Q: A lysine stands among acidic side chains on the helical face of this target, a four-helix bundle copper-binding protein from Algoriphagus. The binder is an antibody Fv, numbered sequentially along each chain.

Target: MNTVNKITSSLIESCELCIDACVRCIDSCKGKPGMADCIKYCERCVDSCKDCIAANESSSLDRAVAMQHCVDACYNCAKECEKHEHDACIKCAEACRACIAECEMMLA

Starting heavy and light chains: VH: EVQLVESGGGLVQPGGSLRLSCAASGFTVSDYSMHWVRQAPGKGLEWVASISLRLGYTYYADSVKGRFTISADTSKNTAYLQMNSLRAEDTAVYYCARDNLGERYSALDYWGQGTLVTVSS VL: DIQMTQSPSSLSASVGDRVTITCRASQSIRKFLAWYQQKPGKAPKLLIYSASSLQSGVPSRFSGSRSGTDFTLTISSLQPEDFATYYCQQDLRKLQTFGQGTKVEIK

Co-folded model of the target and the binder:
Amino acid sequence: MNTVNKITSSLIESCELCIDACVRCIDSCKGKPGMADCIKYCERCVDSCKDCIAANESSSLDRAVAMQHCVDACYNCAKECEKHEHDACIKCAEACRACIAECEMMLA
Amino acid sequence: EVQLVESGGGLVQPGGSLRLSCAASGFTVSDYSMHWVRQAPGKGLEWVASISLRLGYTYYADSVKGRFTISADTSKNTAYLQMNSLRAEDTAVYYCARDNLGERYSALDYWGQGTLVTVSS
Amino acid sequence: DIQMTQSPSSLSASVGDRVTITCRASQSIRKFLAWYQQKPGKAPKLLIYSASSLQSGVPSRFSGSRSGTDFTLTISSLQPEDFATYYCQQDLRKLQTFGQGTKVEIK
């Protein structure tokens, strides 16, 4: 496996893990007062991570744009989730920041 | 209880217009992605359009792009499909469905009963 | 666009048979695939999401799996109520696509 395939595979796996963490966070936060922003940012993060996966799986010419949108969504999600002490929020923020690191490495 | 009820189908001539409604109860349409999926007689499922007010998108199948418009009215908790320039190949049962962004990763967990659109001269 | 190719288009089986239906994606969709069951005159019903996760209320005789871009729906012991048409759907891209369907008929 060449270096480019390893980096792209790591990014896609990180995005998939981030999606899983955000979905669990959404489920944990539903119906709880004060958690509307957390749910909103997690949903935007899931959406951006799916776009990032799709762009990188197809080797799309727009993958850099998708990765930058993913960085922005994951930053907003991580900042919001870090305001809360729920285990699901903590794990979601960690996954979002790991995904940011993968995307920024590819964009550099 | 989650429920979706489509209405507005009927017989229309080619080139005509119809507006389909999908009245939702048991959930708020602005919290979900709403979809229209159609099925021509004896044929398979074909996705038509999607809207998410929360995520800020609309998407259309190529076969309907420019002719159909999906929208939602949060005050009536209803999604709509405006169908213009109808063709014989648009003849189908039209379902609305919601996806649950939580556990289901955009899976269509609830569907309406469908409304029949027949485009015939 | 991502094409979803189901096979077979139809099959005949007896109650108690093990039935396997396949769906192939034209490119990688990771685990973002759902399976639906549709009976004549009824709306589709969600069975499986995320390739292998069972929807609430769906019997455990239904299972889903993924190998690369190949996905399978398995019914371990076919029951009379399982005679229906089954569809796969990719849900990675917003331009949604369904497979063509697989009709399961009584032998």

What surrounds that lysine?

A: Target Lys50 lies near Asp47 and Asp51, on a face that mixes further acids with hydrophobic residues such as Ile19 and Val46. All structures and binding outcomes here are computed, not measured. Each mutant is compared with the baseline, the best design so far.

Q: Is heavy p.Leu101Arg/light p.Asp91Ser predicted to be the better binder?

A: No, predicted comparable, so neither swap stays. In CDR-H3, Arg101 trades packing on target Glu43 for a salt bridge with Asp47, but approaches the positive Lys50, which may cancel the gain. Light Ser91 keeps the backbone hydrogen bond to Lys50.

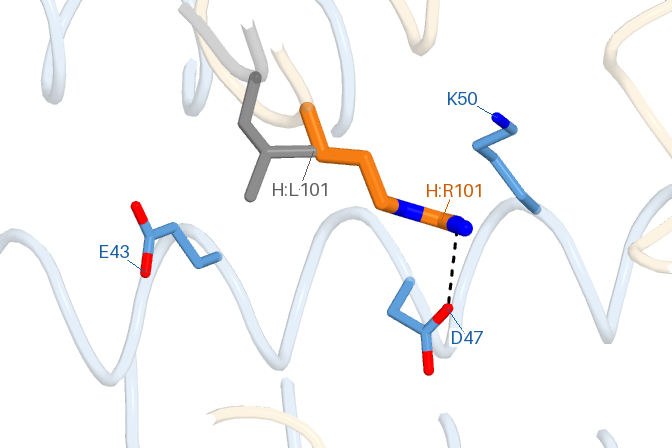
Heavy p.Leu101Arg, old side chain gray and new orange, with target Glu43, Asp47 and Lys50 in blue. Each close-up shows one of several predicted models, with close polar atoms joined by dashes; the description keeps to bonds found in a majority of the models.

Q: How would you categorise heavy p.Gly102Phe/light p.Arg93Ser?

A: Affinity-enhancing, by prediction, and it becomes the baseline. Heavy Gly102 only grazes the target, whereas Phe102 packs against Ile26 and Glu43. Light Ser93 gives up arginine's contact with target Ala54. Filling space beside a hydrophobic residue plausibly helps, though neither swap is tested alone.

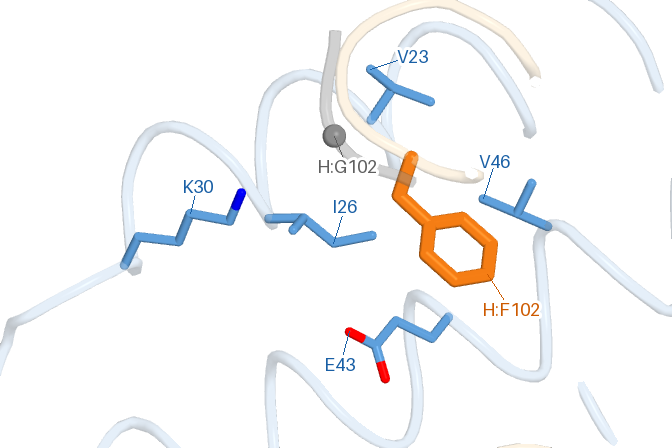
Heavy p.Gly102Phe with target Val23, Ile26, Glu43 and Val46.

Q: Does heavy p.Tyr105His/light p.Phe32Pro undermine what the baseline does well?

A: Yes, predicted binding falls sharply, with no reliable pose. In the baseline, heavy Tyr105 packs on target Ile19 and hydrogen-bonds to Asp20, while light Phe32 rests against Lys50. Histidine is shorter, and proline may distort CDR-L1.

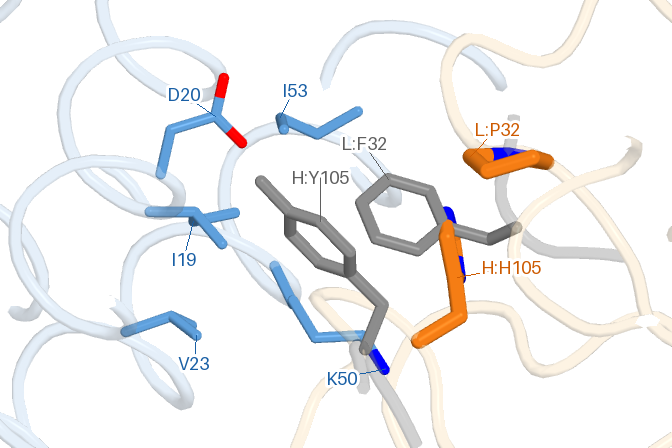
Heavy p.Tyr105His/light p.Phe32Pro laid onto the earlier pose, with target Ile19, Asp20 and Lys50.

Q: Is heavy p.Ser106Asp/light p.Arg30Gly an improvement or a regression?

A: A large predicted regression, and the mutant cannot be placed with confidence. Heavy Ser106 only brushes target Lys50, but light Arg30 forms salt bridges with Glu16 and Glu57 and packs on Ile12 and Ile53. Glycine offers none of that, making it the likelier cause.

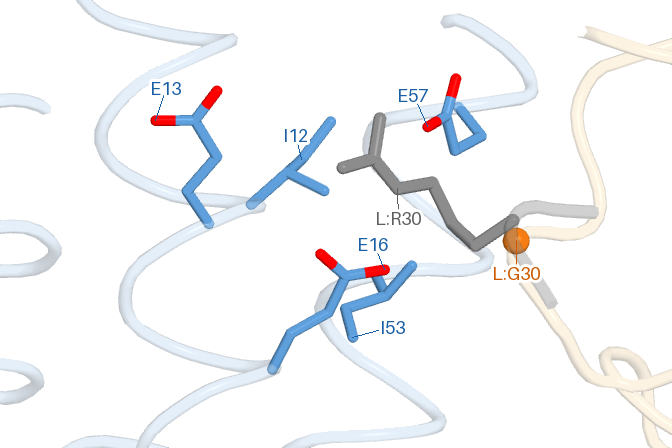
Light p.Arg30Gly laid onto the earlier pose, with target Ile12, Glu16, Ile53 and Glu57.

Q: Could light p.Ser52Thr/p.Asp91Asn cost the binder some grip?

A: No, the predicted grip tightens, and both swaps carry forward. Position 52 in CDR-L2 has no steady contact either way, and Asn91 keeps the backbone bond to target Lys50. Heavy Leu101 gains packing on Val46, but the swapped residues' own contacts don't explain the improvement.

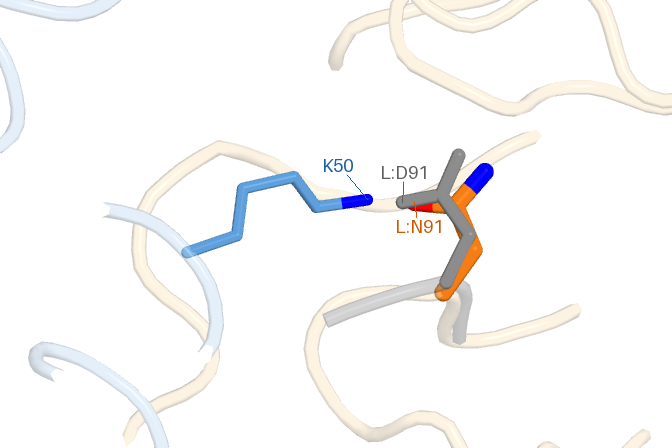
Light p.Asp91Asn with target Lys50.

Q: Is heavy p.Tyr105Met/p.Ser106Asp predicted to bind better?

A: No, predicted worse. Asp106 turns a hydrogen bond with target Lys50 into a salt bridge, and Met105 adds a backbone bond there while still touching Ile19. But tyrosine's packing on Val23 and hydrogen bond to Asp20 disappear, which may outweigh those gains.

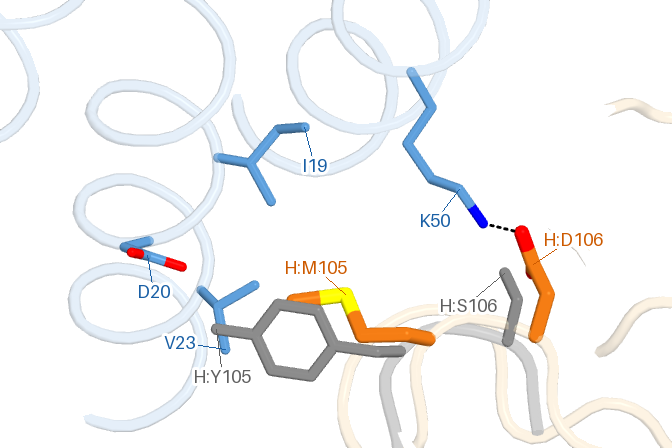
Heavy p.Tyr105Met/p.Ser106Asp with target Ile19, Asp20, Val23 and Lys50.

Q: Which category fits light p.Gln27Ser/p.Lys31His?

A: Strongly affinity-reducing, as modelled. Ser27 loses glutamine's contact with target Ser58. His31 packs on Glu16 but, being shorter and mostly uncharged, forfeits lysine's salt bridge with Asp20. Several CDR-H3 contacts go too, so the effect seems to spread beyond CDR-L1.

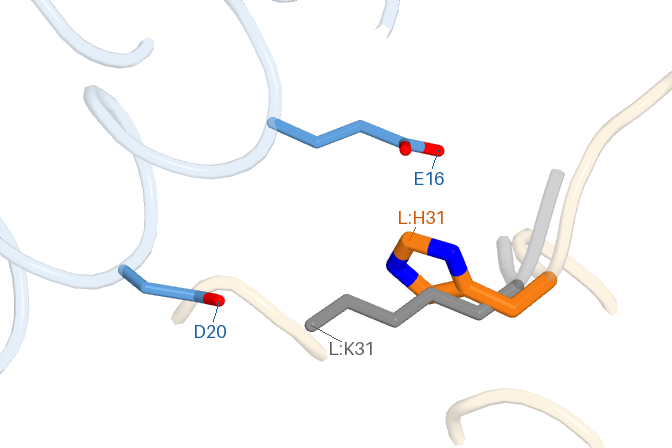
Light p.Lys31His with target Glu16 and Asp20.

Q: Does light p.Ser28Gly/p.Leu92Tyr undermine the baseline?

A: Yes, severely in the prediction, which settles on no convincing pose. Glycine lacks the hydroxyl with which Ser28 can hydrogen-bond to target Glu57. Leu92 in CDR-L3 sits against Ile53 and Ala54, where tyrosine may be too bulky.

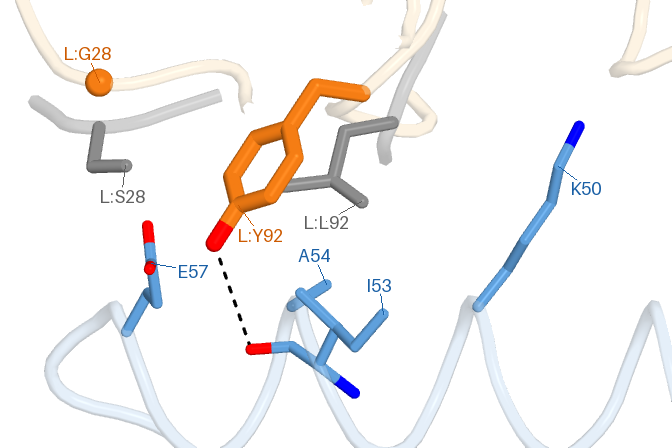
Light p.Ser28Gly/p.Leu92Tyr with target Ile53, Ala54 and Glu57.

Q: Does heavy p.Phe102Leu/p.Ser106Arg count as an improvement or a regression?

A: A predicted regression. Leu102 preserves the packing on target Ile26 and Glu43. Arg106 reaches Asp47 for a salt bridge, but replaces serine's hydrogen bond to Lys50 with a close approach of two positive charges, a plausible penalty.

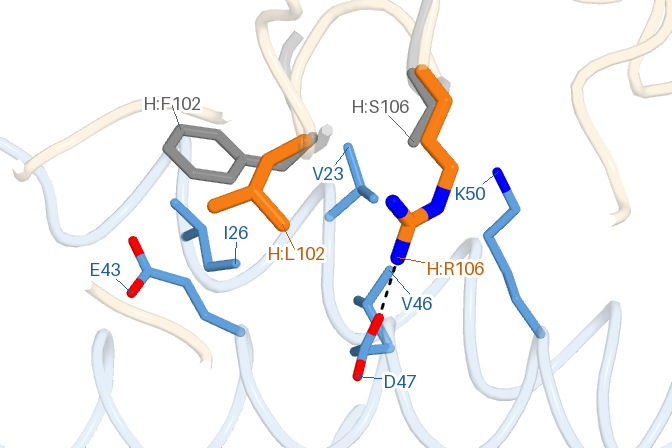
Heavy p.Phe102Leu/p.Ser106Arg with target Ile26, Glu43, Asp47 and Lys50.

Q: Could heavy p.Asp31Asn/p.Tyr105Trp/light p.Ser28Thr loosen the grip?

A: Yes, the modelled grip loosens greatly. Heavy position 31 makes no steady contact before or after. Trp105 packs on target Glu16, Ile19 and Asp20 but loses Val23 and the Asp20 hydrogen bond, and light Lys31 loses its salt bridge there. Light Thr28 touches Glu57 without serine's hydrogen bond. The new packing apparently cannot replace these polar links.

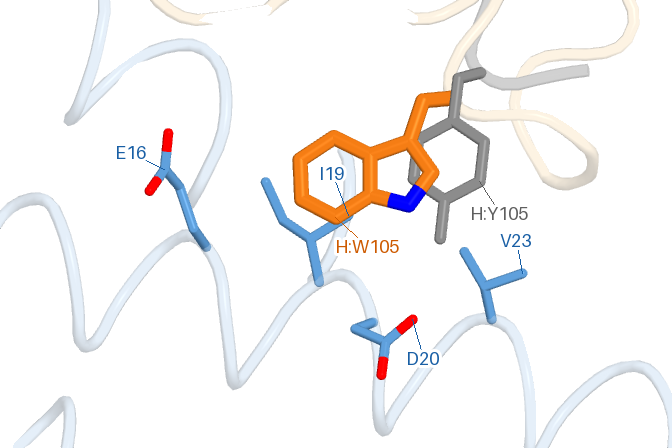
Heavy p.Tyr105Trp with target Glu16, Ile19, Asp20 and Val23.

Q: Is light p.Phe32Trp/p.Leu92Tyr predicted to be the better binder?

A: No, predicted far worse, with no dependable placement. Phe32 and Leu92 cover the neighbouring target residues Lys50, Ile53 and Ala54, and enlarging both may overcrowd that patch. Tyr92 has now appeared twice without a clear pose, though never alone.

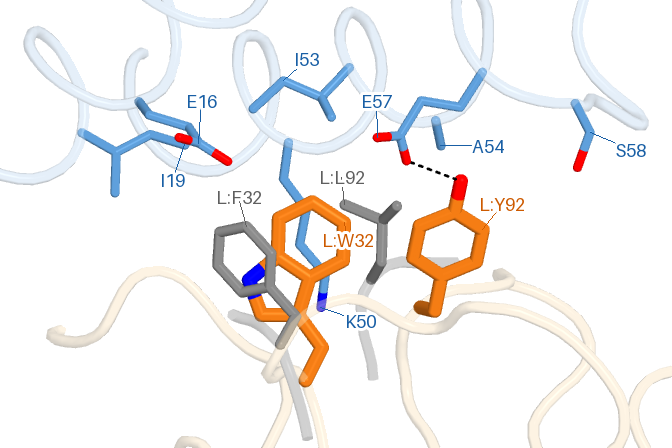
Light p.Phe32Trp/p.Leu92Tyr with target Lys50, Ile53 and Ala54.

Q: How would you classify heavy p.Tyr57Asn/p.Tyr105Asn?

A: Predicted to be strongly affinity-reducing. Position 57 in CDR-H2 only skims target Asp47 either way. Asn105 hardly reaches Ile19 and Lys50, abandoning tyrosine's hydrophobic packing and its bond to Asp20. It is probably too small and polar for that spot.

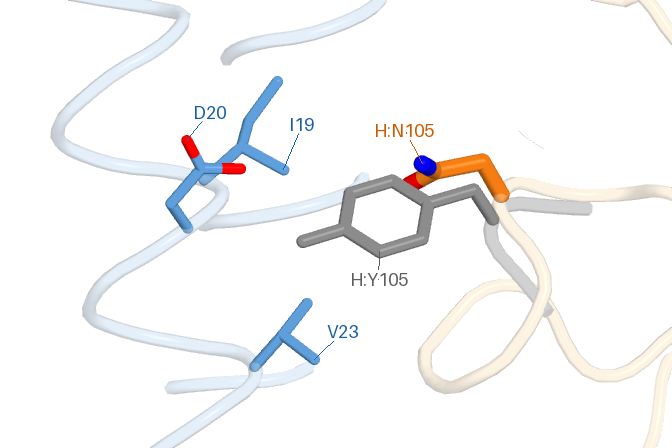
Heavy p.Tyr105Asn with target Ile19, Asp20 and Val23.

Q: Does heavy p.Leu101Asp/p.Glu103Asp/light p.Lys31Trp undermine the baseline?

A: Yes, predicted binding drops steeply and the pose is uncertain. Asp101 puts an acid where leucine packs on target Val46, between Glu43 and Asp47. Asp103 shortens the side chain that pairs with target Lys30, and light Trp31 cannot form a salt bridge with Asp20. Any of these could contribute.

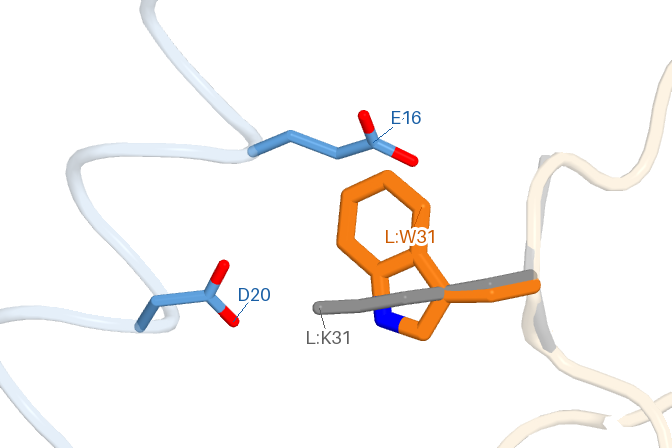
Light p.Lys31Trp laid onto the earlier pose, with target Glu16 and Asp20.

Q: Is heavy p.Leu101Ile/p.Phe102Leu/p.Ser106Gly an improvement or a regression?

A: A predicted improvement, and the new baseline. Ile101 extends its packing from target Val46 to Glu43, Asp47 and Lys50, while Leu102 adds Cys42 and Val46 to Ile26 and Glu43. Gly106 gives up its hydrogen bond to Lys50, but Tyr105 gains one through the backbone. Heavy Glu103 loses its Lys30 salt bridge. The loop seems to fit more closely, though Leu102 also appears in a mutant predicted worse, so the credit stays with the combination.

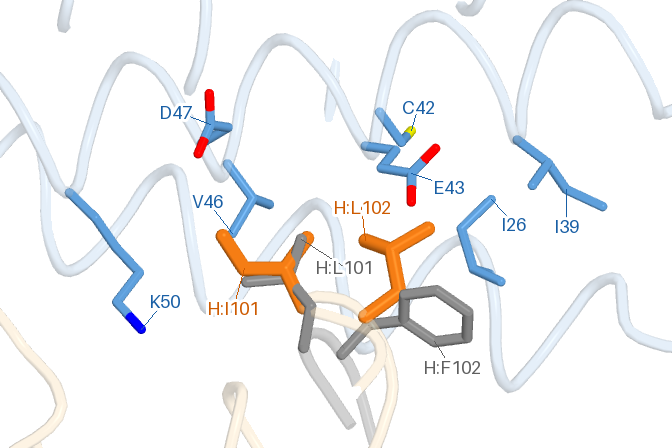
Heavy p.Leu101Ile/p.Phe102Leu with target Ile26, Cys42, Glu43, Val46, Asp47 and Lys50.

Q: Could heavy p.Leu55Met/p.Tyr57Ile/light p.Leu92Ile cost some grip?

A: Yes, the predicted grip is much looser. Heavy Leu55 packs on target Glu43, Arg44 and Asp47, while methionine keeps only Asp47. Ile57 loses a faint touch on Asp47, and light Ile92 retains Ile53 and Ala54. Thinner CDR-H2 packing is the visible loss, though it may not explain so large a drop.

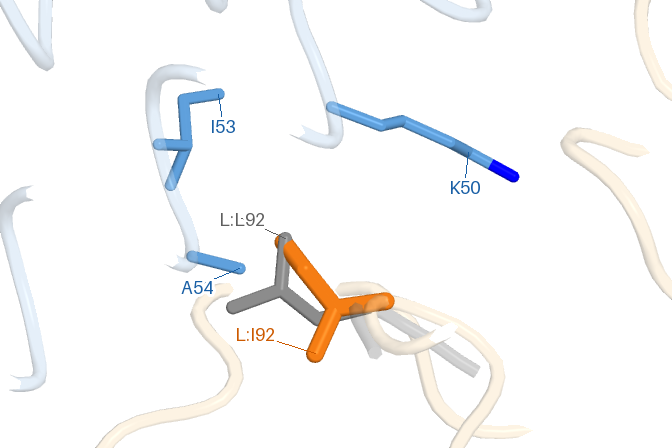
Light p.Leu92Ile with target Lys50, Ile53 and Ala54.

Q: Is heavy p.Ile101Leu/p.Leu102Glu predicted to bind better?

A: No, predicted much worse. Leu101 keeps target Val46 and Asp47 but loses Glu43 and Lys50. Glu102 loses Cys42 and Val46 and brings a negative charge beside Glu43. Since earlier baselines carry Leu101, the glutamate is the stronger suspect.

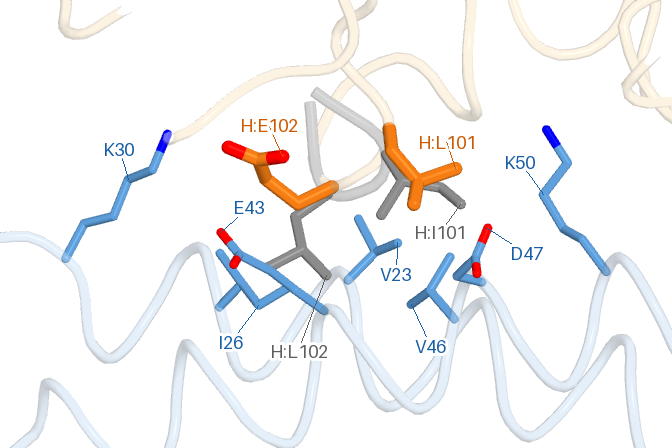
Heavy p.Ile101Leu/p.Leu102Glu with target Ile26, Glu43, Val46 and Asp47.

Q: Which design is best overall?

A: The one carrying heavy p.Leu101Ile/p.Gly102Leu/p.Ser106Gly and light p.Ser52Thr/p.Asp91Asn/p.Arg93Ser. It is predicted to bind far better than the start, with a confidently modelled interface.

Final heavy and light chains: VH: EVQLVESGGGLVQPGGSLRLSCAASGFTVSDYSMHWVRQAPGKGLEWVASISLRLGYTYYADSVKGRFTISADTSKNTAYLQMNSLRAEDTAVYYCARDNILERYGALDYWGQGTLVTVSS VL: DIQMTQSPSSLSASVGDRVTITCRASQSIRKFLAWYQQKPGKAPKLLIYSATSLQSGVPSRFSGSRSGTDFTLTISSLQPEDFATYYCQQNLSKLQTFGQGTKVEIK

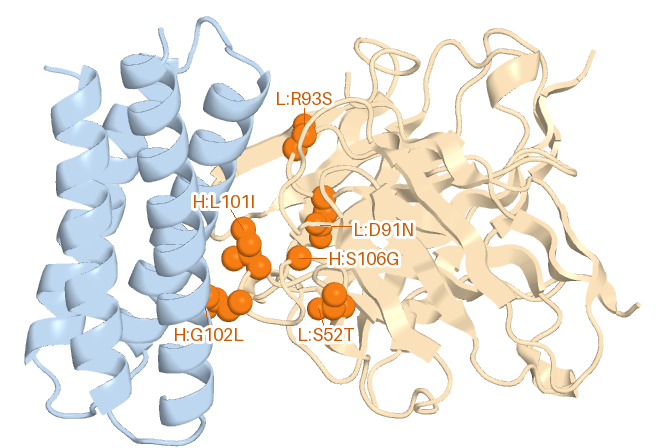
The final complex, target pale blue and binder pale orange, with side chains that differ from the start as orange spheres.

Q: What does this target want from a binder?

A: The predictions favor branched hydrophobic side chains at heavy 101 and 102, covering target Ile26, Glu43 and Val46, with a small residue at heavy 106. They favor tyrosine at heavy 105, which both packs on Ile19 and Val23 and hydrogen-bonds to Asp20. Heavy Leu55 and light Phe32 and Leu92 supply further packing.

Positive residues suit the target's acids: light Arg30 pairs with Glu16, light Lys31 with Asp20, light Lys94 with Asp47 and Asp51, and heavy Arg54 with Glu43. Light Ser28 hydrogen-bonds to Glu57, while target Lys50 is held by packing and backbone hydrogen bonds.

Although the swaps all come in combinations, the predictions argue against acids at heavy 101 or 102, charges at heavy 106, larger rings at light 32 or 92, and replacing heavy Tyr105, light Arg30 or light Lys31.